# Nanobody mutations at the interface with a DUF493 domain protein

The target is a DUF493 domain-containing protein from an Anaerolineaceae bacterium, or possibly one domain of it: MDEQSQPQLEFPLLFPLRIIGEEAEDFEEFVLEIVRRHVPDLLSENVVSRLSREQRYRSISVEFIAQNRAQVDNLCQELSQHKRIKMLL

The starting binder is a nanobody (VHH): QVQLQESGGGLVQAGGSLRLSCTTSGLTSRIVEISWFRQAPGEEREFVGAILVIIGSTDYADSVKGRFTISRDNAKNTFYLQMNSLKTEDTAVYYCAARVGGRRPSGGFKDYWGQGTQVTVSS

Modelled complex:
């Protein structure tokens, strides 16, 4: 995480996040359980799950209205604690 | 509502380096992602790399991974593409694009593009 390059954003604002990890049967449920703790009103239509071409990685894309910087930072911090999550984009 | 201007293109020898700039103006406080694309003559526009602005994470096309780096300068609303170990295959017009988030769910995202800057890598 590069804290020195962080911009000033005005909230609320629609924010996209891709959460990438190794494919497993429970990966989507695992990710969404974490995301919903930070975005309790996340709708299913704002979630897109895609499998990589080689079927090794799964990408969970979420879009939500971020209310403030702390919400995004706290979500990303919690996601990053898990070794199953390889990349946040 | 967001304007982007690329600069820093030019002629460089293979193996050399070049730094492109993407200066943003207008509604910059809603830019959630900056991406770089390139297009060679007769080719489709190709993804080069992107930075998710709020967290600073970056992603790169396999063809440039390890050679290109995206960075930013908050004070100048400017994003950079540092291109090292350039190859003749990197010759293209390079574009930056900004993804702007709406304030409501129905607003969605809107993409804005710069005019492009030519990079020519000679052997």
């Amino acid at each position: 995480m590069d804290e020195q390059s962080q911009p000033q954003l005005e909230f609320p604002l629609l924010f996209p996040l891709r959460i990438i990890g190794e494919e497993a049967e429970d990966f989507e449920e695992f990710v969404l359980e974490i995301v919903r703790r930070h975005v309790p009103d996340l709708l299913s239509e704002n979630v897109v799950s895609r499998l990589s071409r080689e079927q090794r990685y799964r990408s969970i894309s979420v879009e939500f209205i971020a209310q403030n910087r702390a919400q995004v930072d706290n979500l990303c911090q919690e996601l990053s604690q898990h070794k199953r999550i390889k990349m946040l984009l | 509502q967001v304007q982007l201007q690329e600069s820093g293109g030019g002629l460089v020898q293979a193996g050399g380096s070049l730094r492109l700039s993407c200066t943003t103006s207008g509604l910059t406080s809603r830019i959630v992602e900056i991406s770089w694309f390139r297009q060679a003559p007769g080719e489709e526009r190709e993804f080069v790399g992107a930075i998710l602005v709020i967290i600073g994470s970056t992603d790169y096309a396999d063809s440039v991974k390890g050679r290109f780096t995206i960075s930013r300068d908050n004070a100048k609303n400017t994003f950079y593409l540092q291109m090292n170990s350039l190859k003749t295959e990197d010759t293209a017009v390079y574009y930056c694009a900004a993804r702007v988030g709406g304030r409501r769910p129905s607003g969605g995202f809107k993409d804005y593009w710069g005019q492009g800057t030519q990079v020519t890598v000679s052997s």

The site combines target strands (L13 to R18, E63 to I65, L88 and L89), a helical face (R69, V72 and C76) and the loop near the N terminus. The binder's CDR1 lies along that loop and the adjoining strand, CDR2 meets a largely hydrophobic surface between helix and strands, and CDR3 lies around target L14. Numbering is sequential along each chain and follows no antibody scheme.

All structures and binding effects described here come from computation, and none has been measured in a laboratory. Each design adds one mutation to the baseline, the best design up to that point, which is initially the starting nanobody.

## CDR2 and CDR3 against the strands and helix

S57N, in CDR2, leaves predicted binding about the same. Serine forms a hydrogen bond with the backbone of target L88, and asparagine keeps that bond while fitting more closely against the residue. Elsewhere, binder N74 loses contact with target S5. Either small polar side chain appears adequate, and the baseline keeps serine.

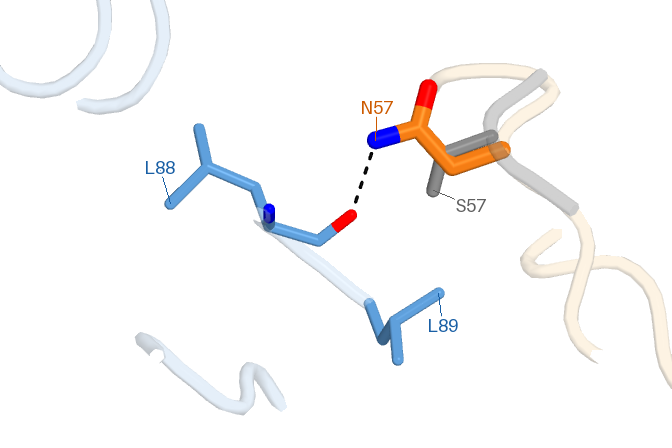
S57N beside target L88 and L89, with the old side chain in gray, the new one in orange and target residues in blue. Only one of the repeated predictions is pictured each time, with dashes for its possible hydrogen bonds; only those that persist from model to model count as bonds in the text.

F109L, in CDR3, is predicted to bind more weakly and is not kept. Phenylalanine rests against target L14, P16 and E63, whereas leucine no longer reaches E63. The pose shifts, and binder V32 separates from target L13. The broad aromatic ring probably covers this strand surface better than a smaller aliphatic group can.

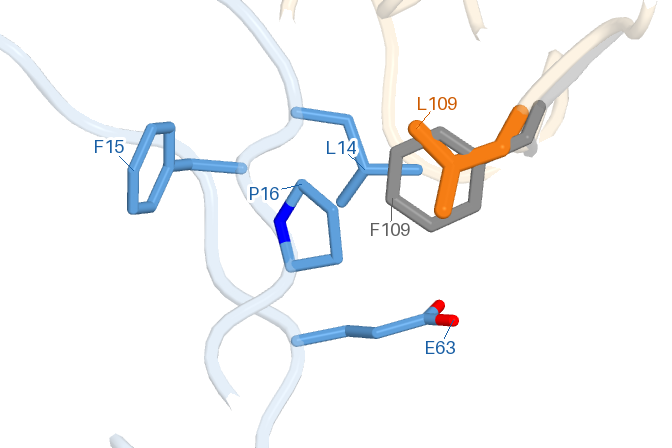
F109L with target L14, F15, P16 and E63.

I55V, in CDR2, brings a large predicted loss. Isoleucine contacts target C76 and L88, bridging helix and strand, and the valine variant cannot be placed reliably on the target. Valine is also hydrophobic and beta-branched but has one carbon fewer, which suggests that reach matters here. I55 stays.

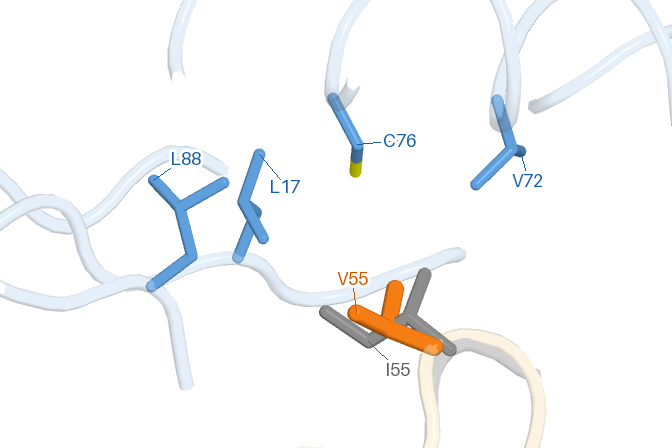
I55V among target L17, V72, C76 and L88.

At the neighboring position, I54W weakens predicted binding. Isoleucine sits among target L9, F11, F15, R69 and V72, and its backbone forms a hydrogen bond with R69. Tryptophan adds contact and a hydrogen bond with target D73 but gives up F11 and the bond to R69. The bulky ring seems to suit this cluster less well despite its new polar contact, so I54 is retained.

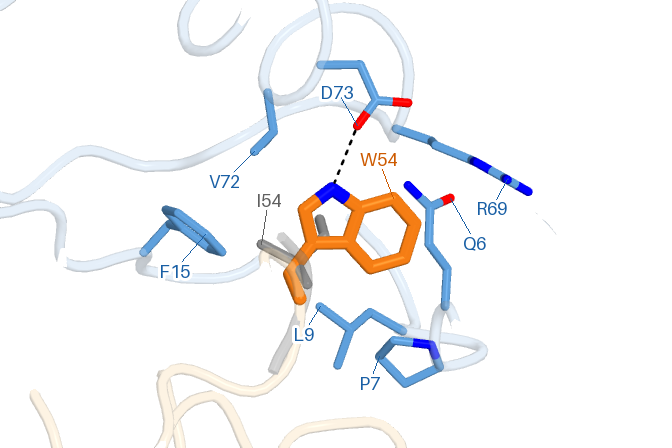
I54W with nearby target residues, including L9, F15, R69, V72 and D73.

## CDR1 and the edge of CDR2

The CDR1 mutation S29T is predicted to bind far more weakly and is dropped. Serine holds target E10 through both a backbone-to-backbone hydrogen bond and a side-chain one. With threonine, no dependable arrangement of the complex emerges. The hydroxyl survives the mutation, so the added methyl group may crowd the loop or disturb the geometry these bonds need.

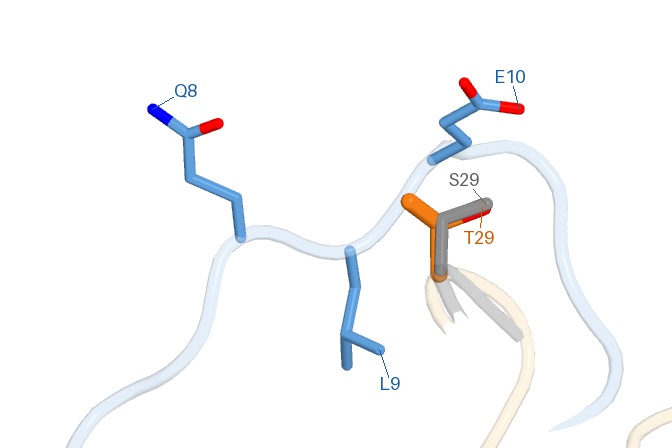
S29T overlaid on the baseline pose, beside target Q8, L9 and E10.

T58F, in CDR2, produces a large predicted loss and is also discarded. Threonine only grazes target L89, yet the phenylalanine variant has no well-defined position on the target. So slight a contact does not explain the result, although a large ring could disturb the shape of CDR2.

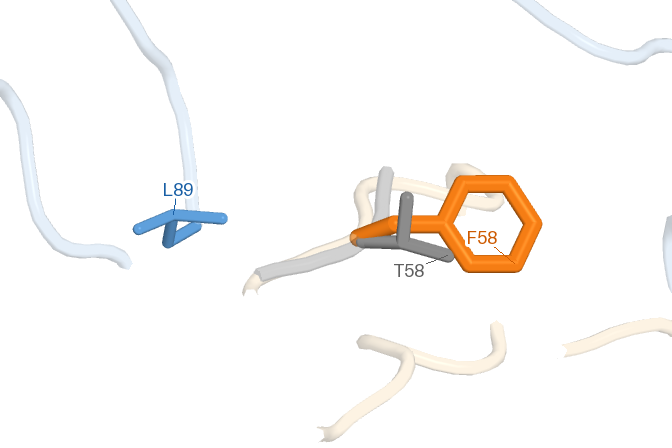
T58F overlaid on the baseline pose, near target L89.

With V32L in CDR1, predicted binding falls sharply. Valine lies against target L13 and P16, while the placement of the leucine variant is uncertain. Leucine is longer and branches farther from the backbone, and it may not fit a space that suits compact valine. The baseline is unchanged.

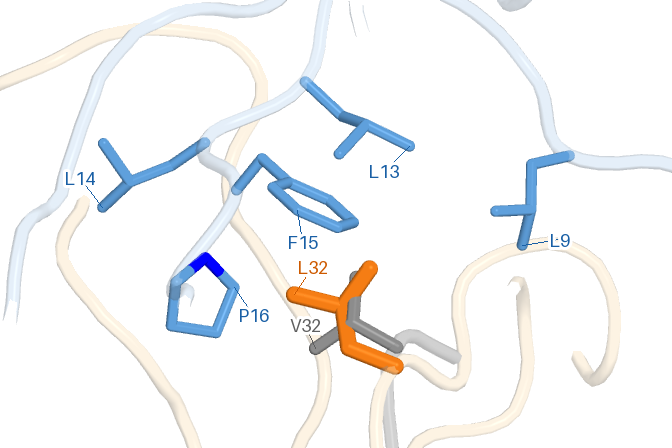
V32L beside target L9 and L13 to P16.

S57T, in CDR2, makes no appreciable difference to predicted binding. Like asparagine, threonine preserves the hydrogen bond to the backbone of target L88 and adds close contact with that residue. The shared bond may be why all three side chains perform alike. The extra contact offers no evident benefit, and S57 remains.

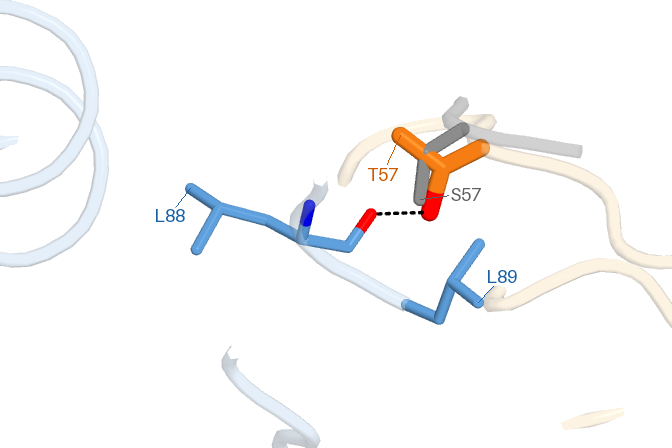
S57T next to target L88 and L89.

## CDR3 around target L14

F109T leads to a large predicted loss and is not adopted. It removes the ring that spans target L14, P16 and E63, and the resulting complex cannot be modelled with confidence. Small, polar threonine fares worse than leucine, consistent with a need for a broad nonpolar surface at this position.

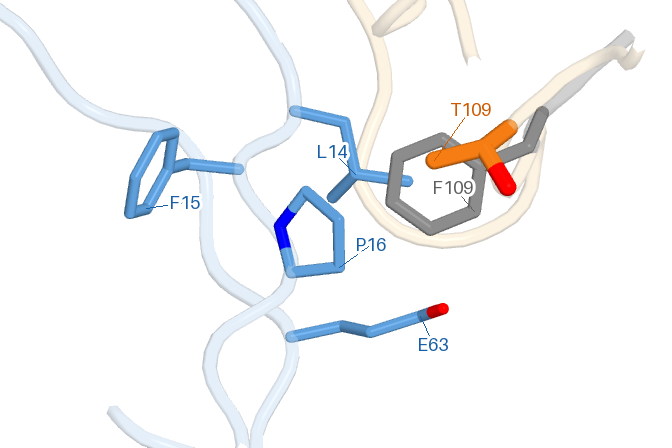
F109T facing target L14, F15, P16 and E63.

G101Q is predicted to bind more weakly. Glycine makes only marginal contact with target L13 and L14. Glutamine settles against L13, but binder V32 loses that same partner, and binder G102 loses its backbone hydrogen bond with target L14. The salt bridge to target R18 also passes from binder D59 to binder E33. The added side chain plausibly pushes CDR3 out of its backbone pairing, and glycine is kept.

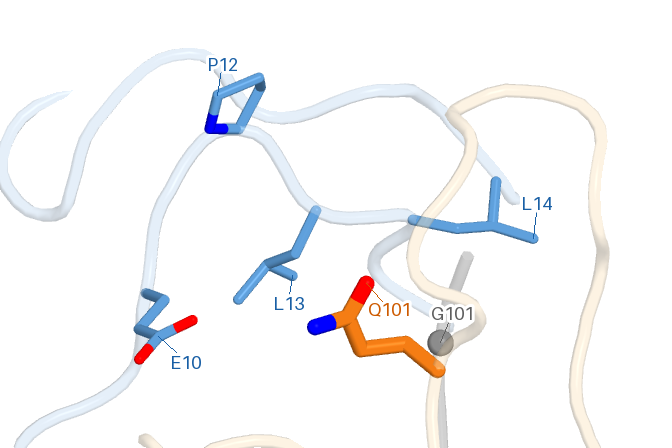
G101Q with target E10, P12, L13 and L14.

## CDR2 near target L89 and CDR3 near target I65

L52R, in CDR2, is predicted to bind more tightly and becomes the baseline. Leucine contacts target F15 and L89. Arginine keeps L89, leaves F15 and brings its positive charge close to target R18, which would ordinarily be unfavorable. Elsewhere, binder I55 gains target L89 and binder N74 gains target Q6, while binder V32 loses target L13. The contacts of R52 itself do not account for the gain, which may come from these small adjustments across the interface.

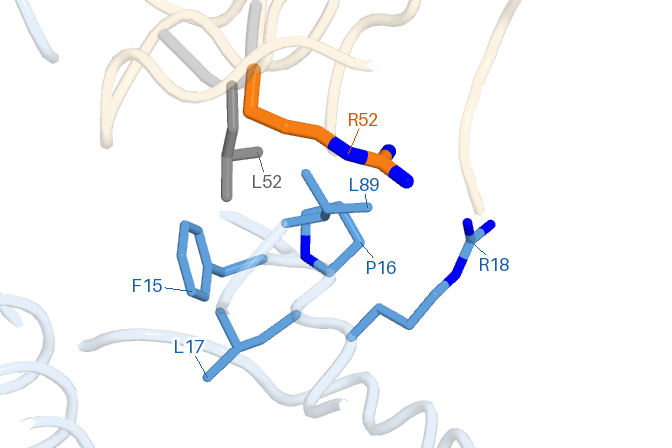
L52R beside target F15 to R18 and L89.

On this baseline, the CDR3 mutation P105Q causes a large predicted loss and is rejected. Proline touches target I65 only lightly, and the glutamine variant finds no reliable binding position. That contact offers little explanation. One possibility is that a flexible side chain gives up proline's restraint on the loop without supplying a compensating fit.

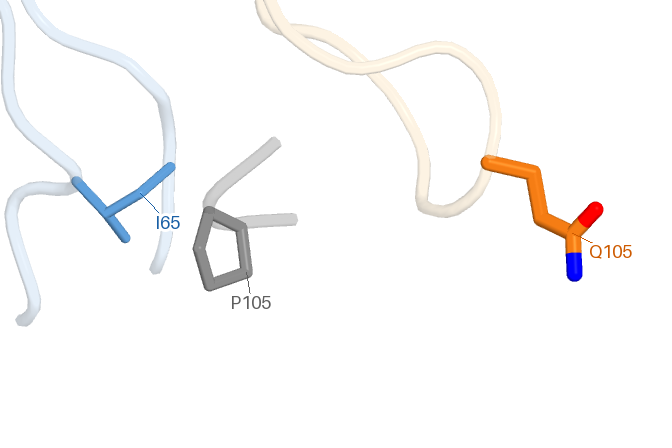
P105Q overlaid on the baseline pose, near target I65.

R52P, in CDR2, is predicted to bind far more weakly. Proline removes the charge near target R18, but also the long side chain that reaches target L89, and the binder's placement becomes uncertain. Unlike leucine and arginine, proline restricts the backbone and lacks an amide hydrogen, so it may distort CDR2. R52 is carried forward.

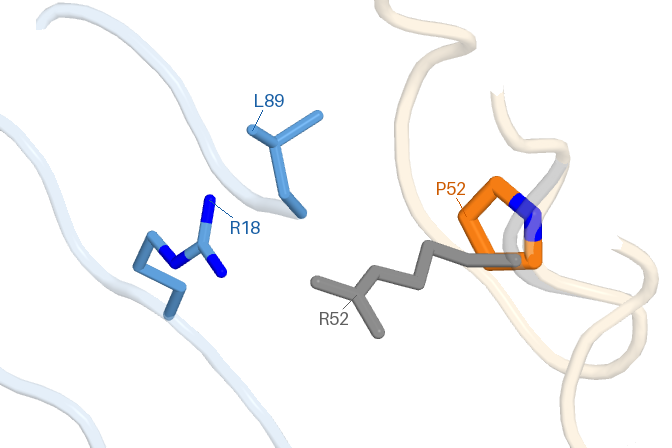
R52P overlaid on the baseline pose, with target R18 and L89.

S57N, now in the presence of R52, leaves predicted binding essentially level. Asparagine forms the same hydrogen bond to the backbone of target L88 as serine, this time without added close contact. The position tolerates the exchange in both backgrounds, and serine stays.

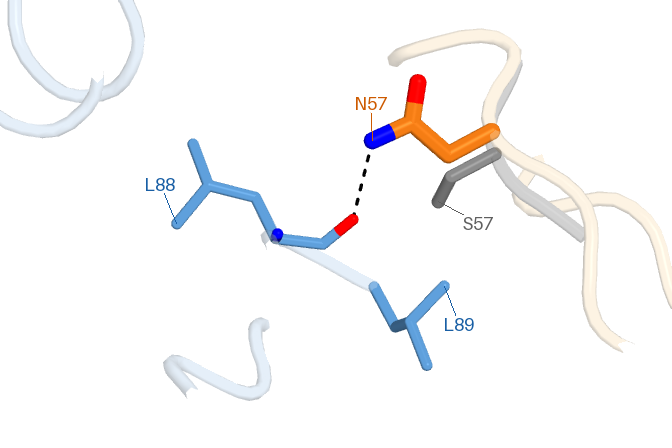
S57N in the R52 background, beside target L88 and L89.

## CDR3 along target E63 to I65

G107Y gives a large predicted loss and is set aside. Glycine has no consistent contact with the target, and the tyrosine variant yields no trustworthy model of the complex, so contacts cannot explain the effect. Glycine may permit a turn or a close approach within CDR3 that a bulky residue prevents.

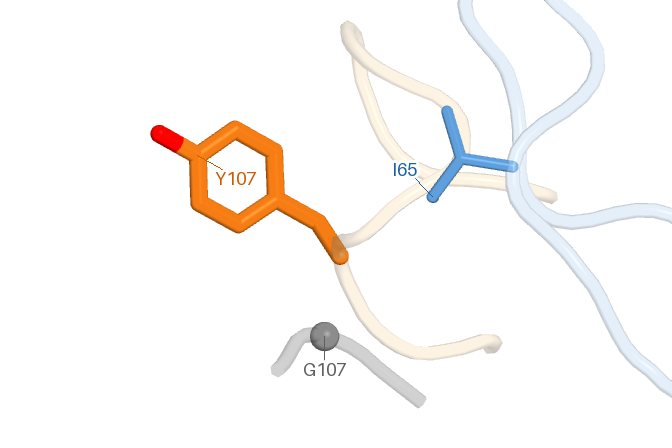
G107Y overlaid on the baseline pose, with target I65.

The R104Y design is predicted to bind much more weakly. Arginine merely brushes target I65, and with tyrosine the binding position is unresolved. Direct contacts again say little, though the flexible, charged side chain may suit the loop's conformation better than a rigid ring. R104 remains in the baseline.

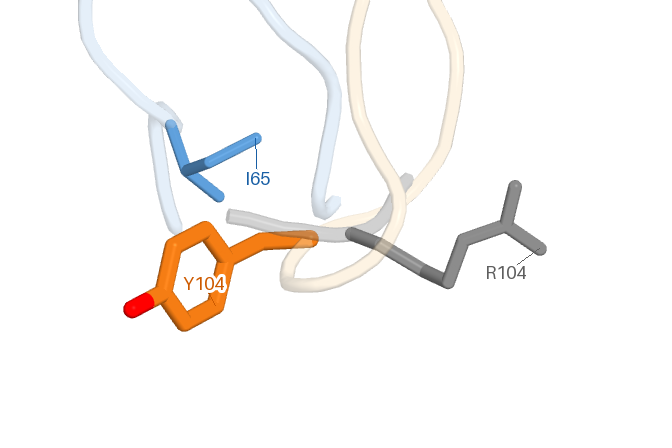
R104Y overlaid on the baseline pose, beside target I65.

F109Y results in a predicted loss. Tyrosine keeps phenylalanine's contacts with target L14, P16 and E63 and adds a hydrogen bond to E63, while binder N74 loses target Q6. The new bond may not repay the cost of taking water away from the hydroxyl and the carboxylate. Phenylalanine, both broad and nonpolar, is retained.

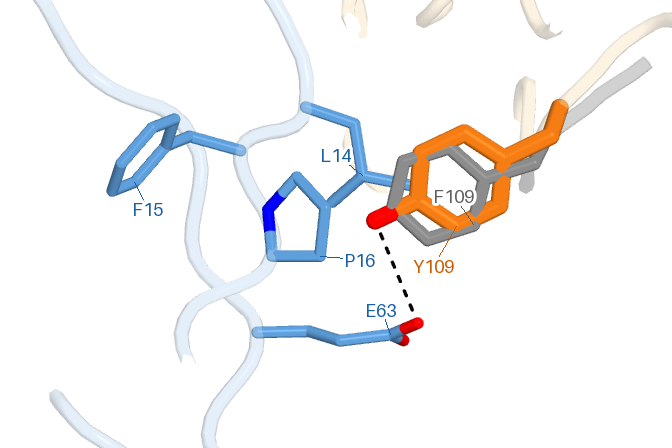
F109Y against target L14, F15, P16 and E63.

P105H brings a predicted gain and joins the baseline. Where proline only skims target I65, histidine lies against target L14, F64 and I65 and forms a hydrogen bond with target N46. Its flat ring offers a contact surface and polar nitrogens together. Glutamine can also form hydrogen bonds yet gives a large predicted loss, so the ring's shape is probably important.

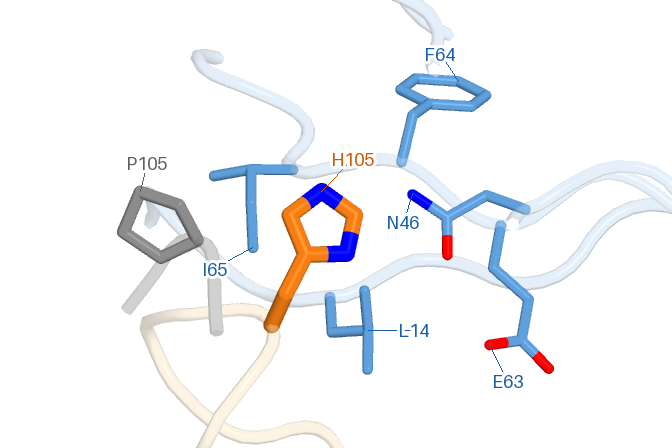
P105H among target L14, N46, E63, F64 and I65.

## The whole interface

The best design carries L52R and P105H: QVQLQESGGGLVQAGGSLRLSCTTSGLTSRIVEISWFRQAPGEEREFVGAIRVIIGSTDYADSVKGRFTISRDNAKNTFYLQMNSLKTEDTAVYYCAARVGGRRHSGGFKDYWGQGTQVTVSS

It is predicted to bind far more tightly than the starting nanobody, with moderate confidence in the modelled interface. In this model, binder R103 forms a salt bridge with target E10 and hydrogen bonds with the backbone of target F11 and P12, and binder R30 contacts target L13. Binder D59 still touches target L89 but no longer pairs with target R18. No design tests these three binder residues directly.

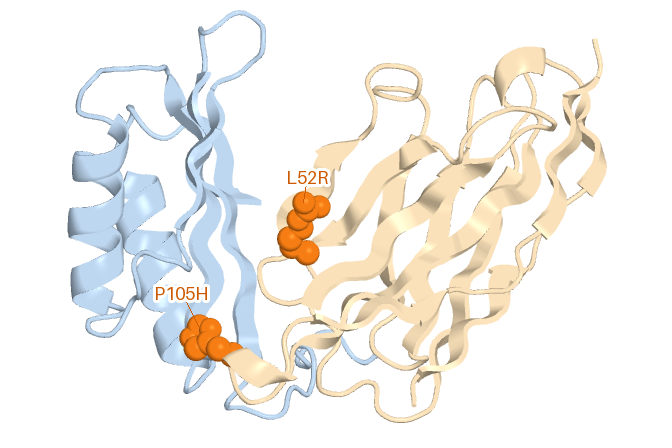
The final complex, with the target in pale blue, the binder in pale orange and the side chains introduced by L52R and P105H as orange spheres.

Against this target, the predictions favor closely sized hydrophobic side chains on the binder: V32 at target P16, I54 among target L9, F15 and R69, I55 at target L88 and L89, and F109 across target L14, P16 and E63. They also favor preserving hydrogen bonds to the target backbone, from binder S29 to E10, G102 to L14 and position 57 to L88. Serine, threonine and asparagine serve about equally at 57, whereas 29 strongly prefers serine to threonine.

The predicted gains come from arginine at binder position 52, for reasons the contacts leave unclear, and histidine at 105, which extends the interface to target N46 and F64. The predictions argue against resizing the hydrophobic residues or adding a hydroxyl to F109, even when a new hydrogen bond results. They also disfavor proline at 52, glutamine at 105, large side chains in place of G101 or G107, and aromatic rings at 58 or 104, where little contact with the target does not mean freedom to mutate.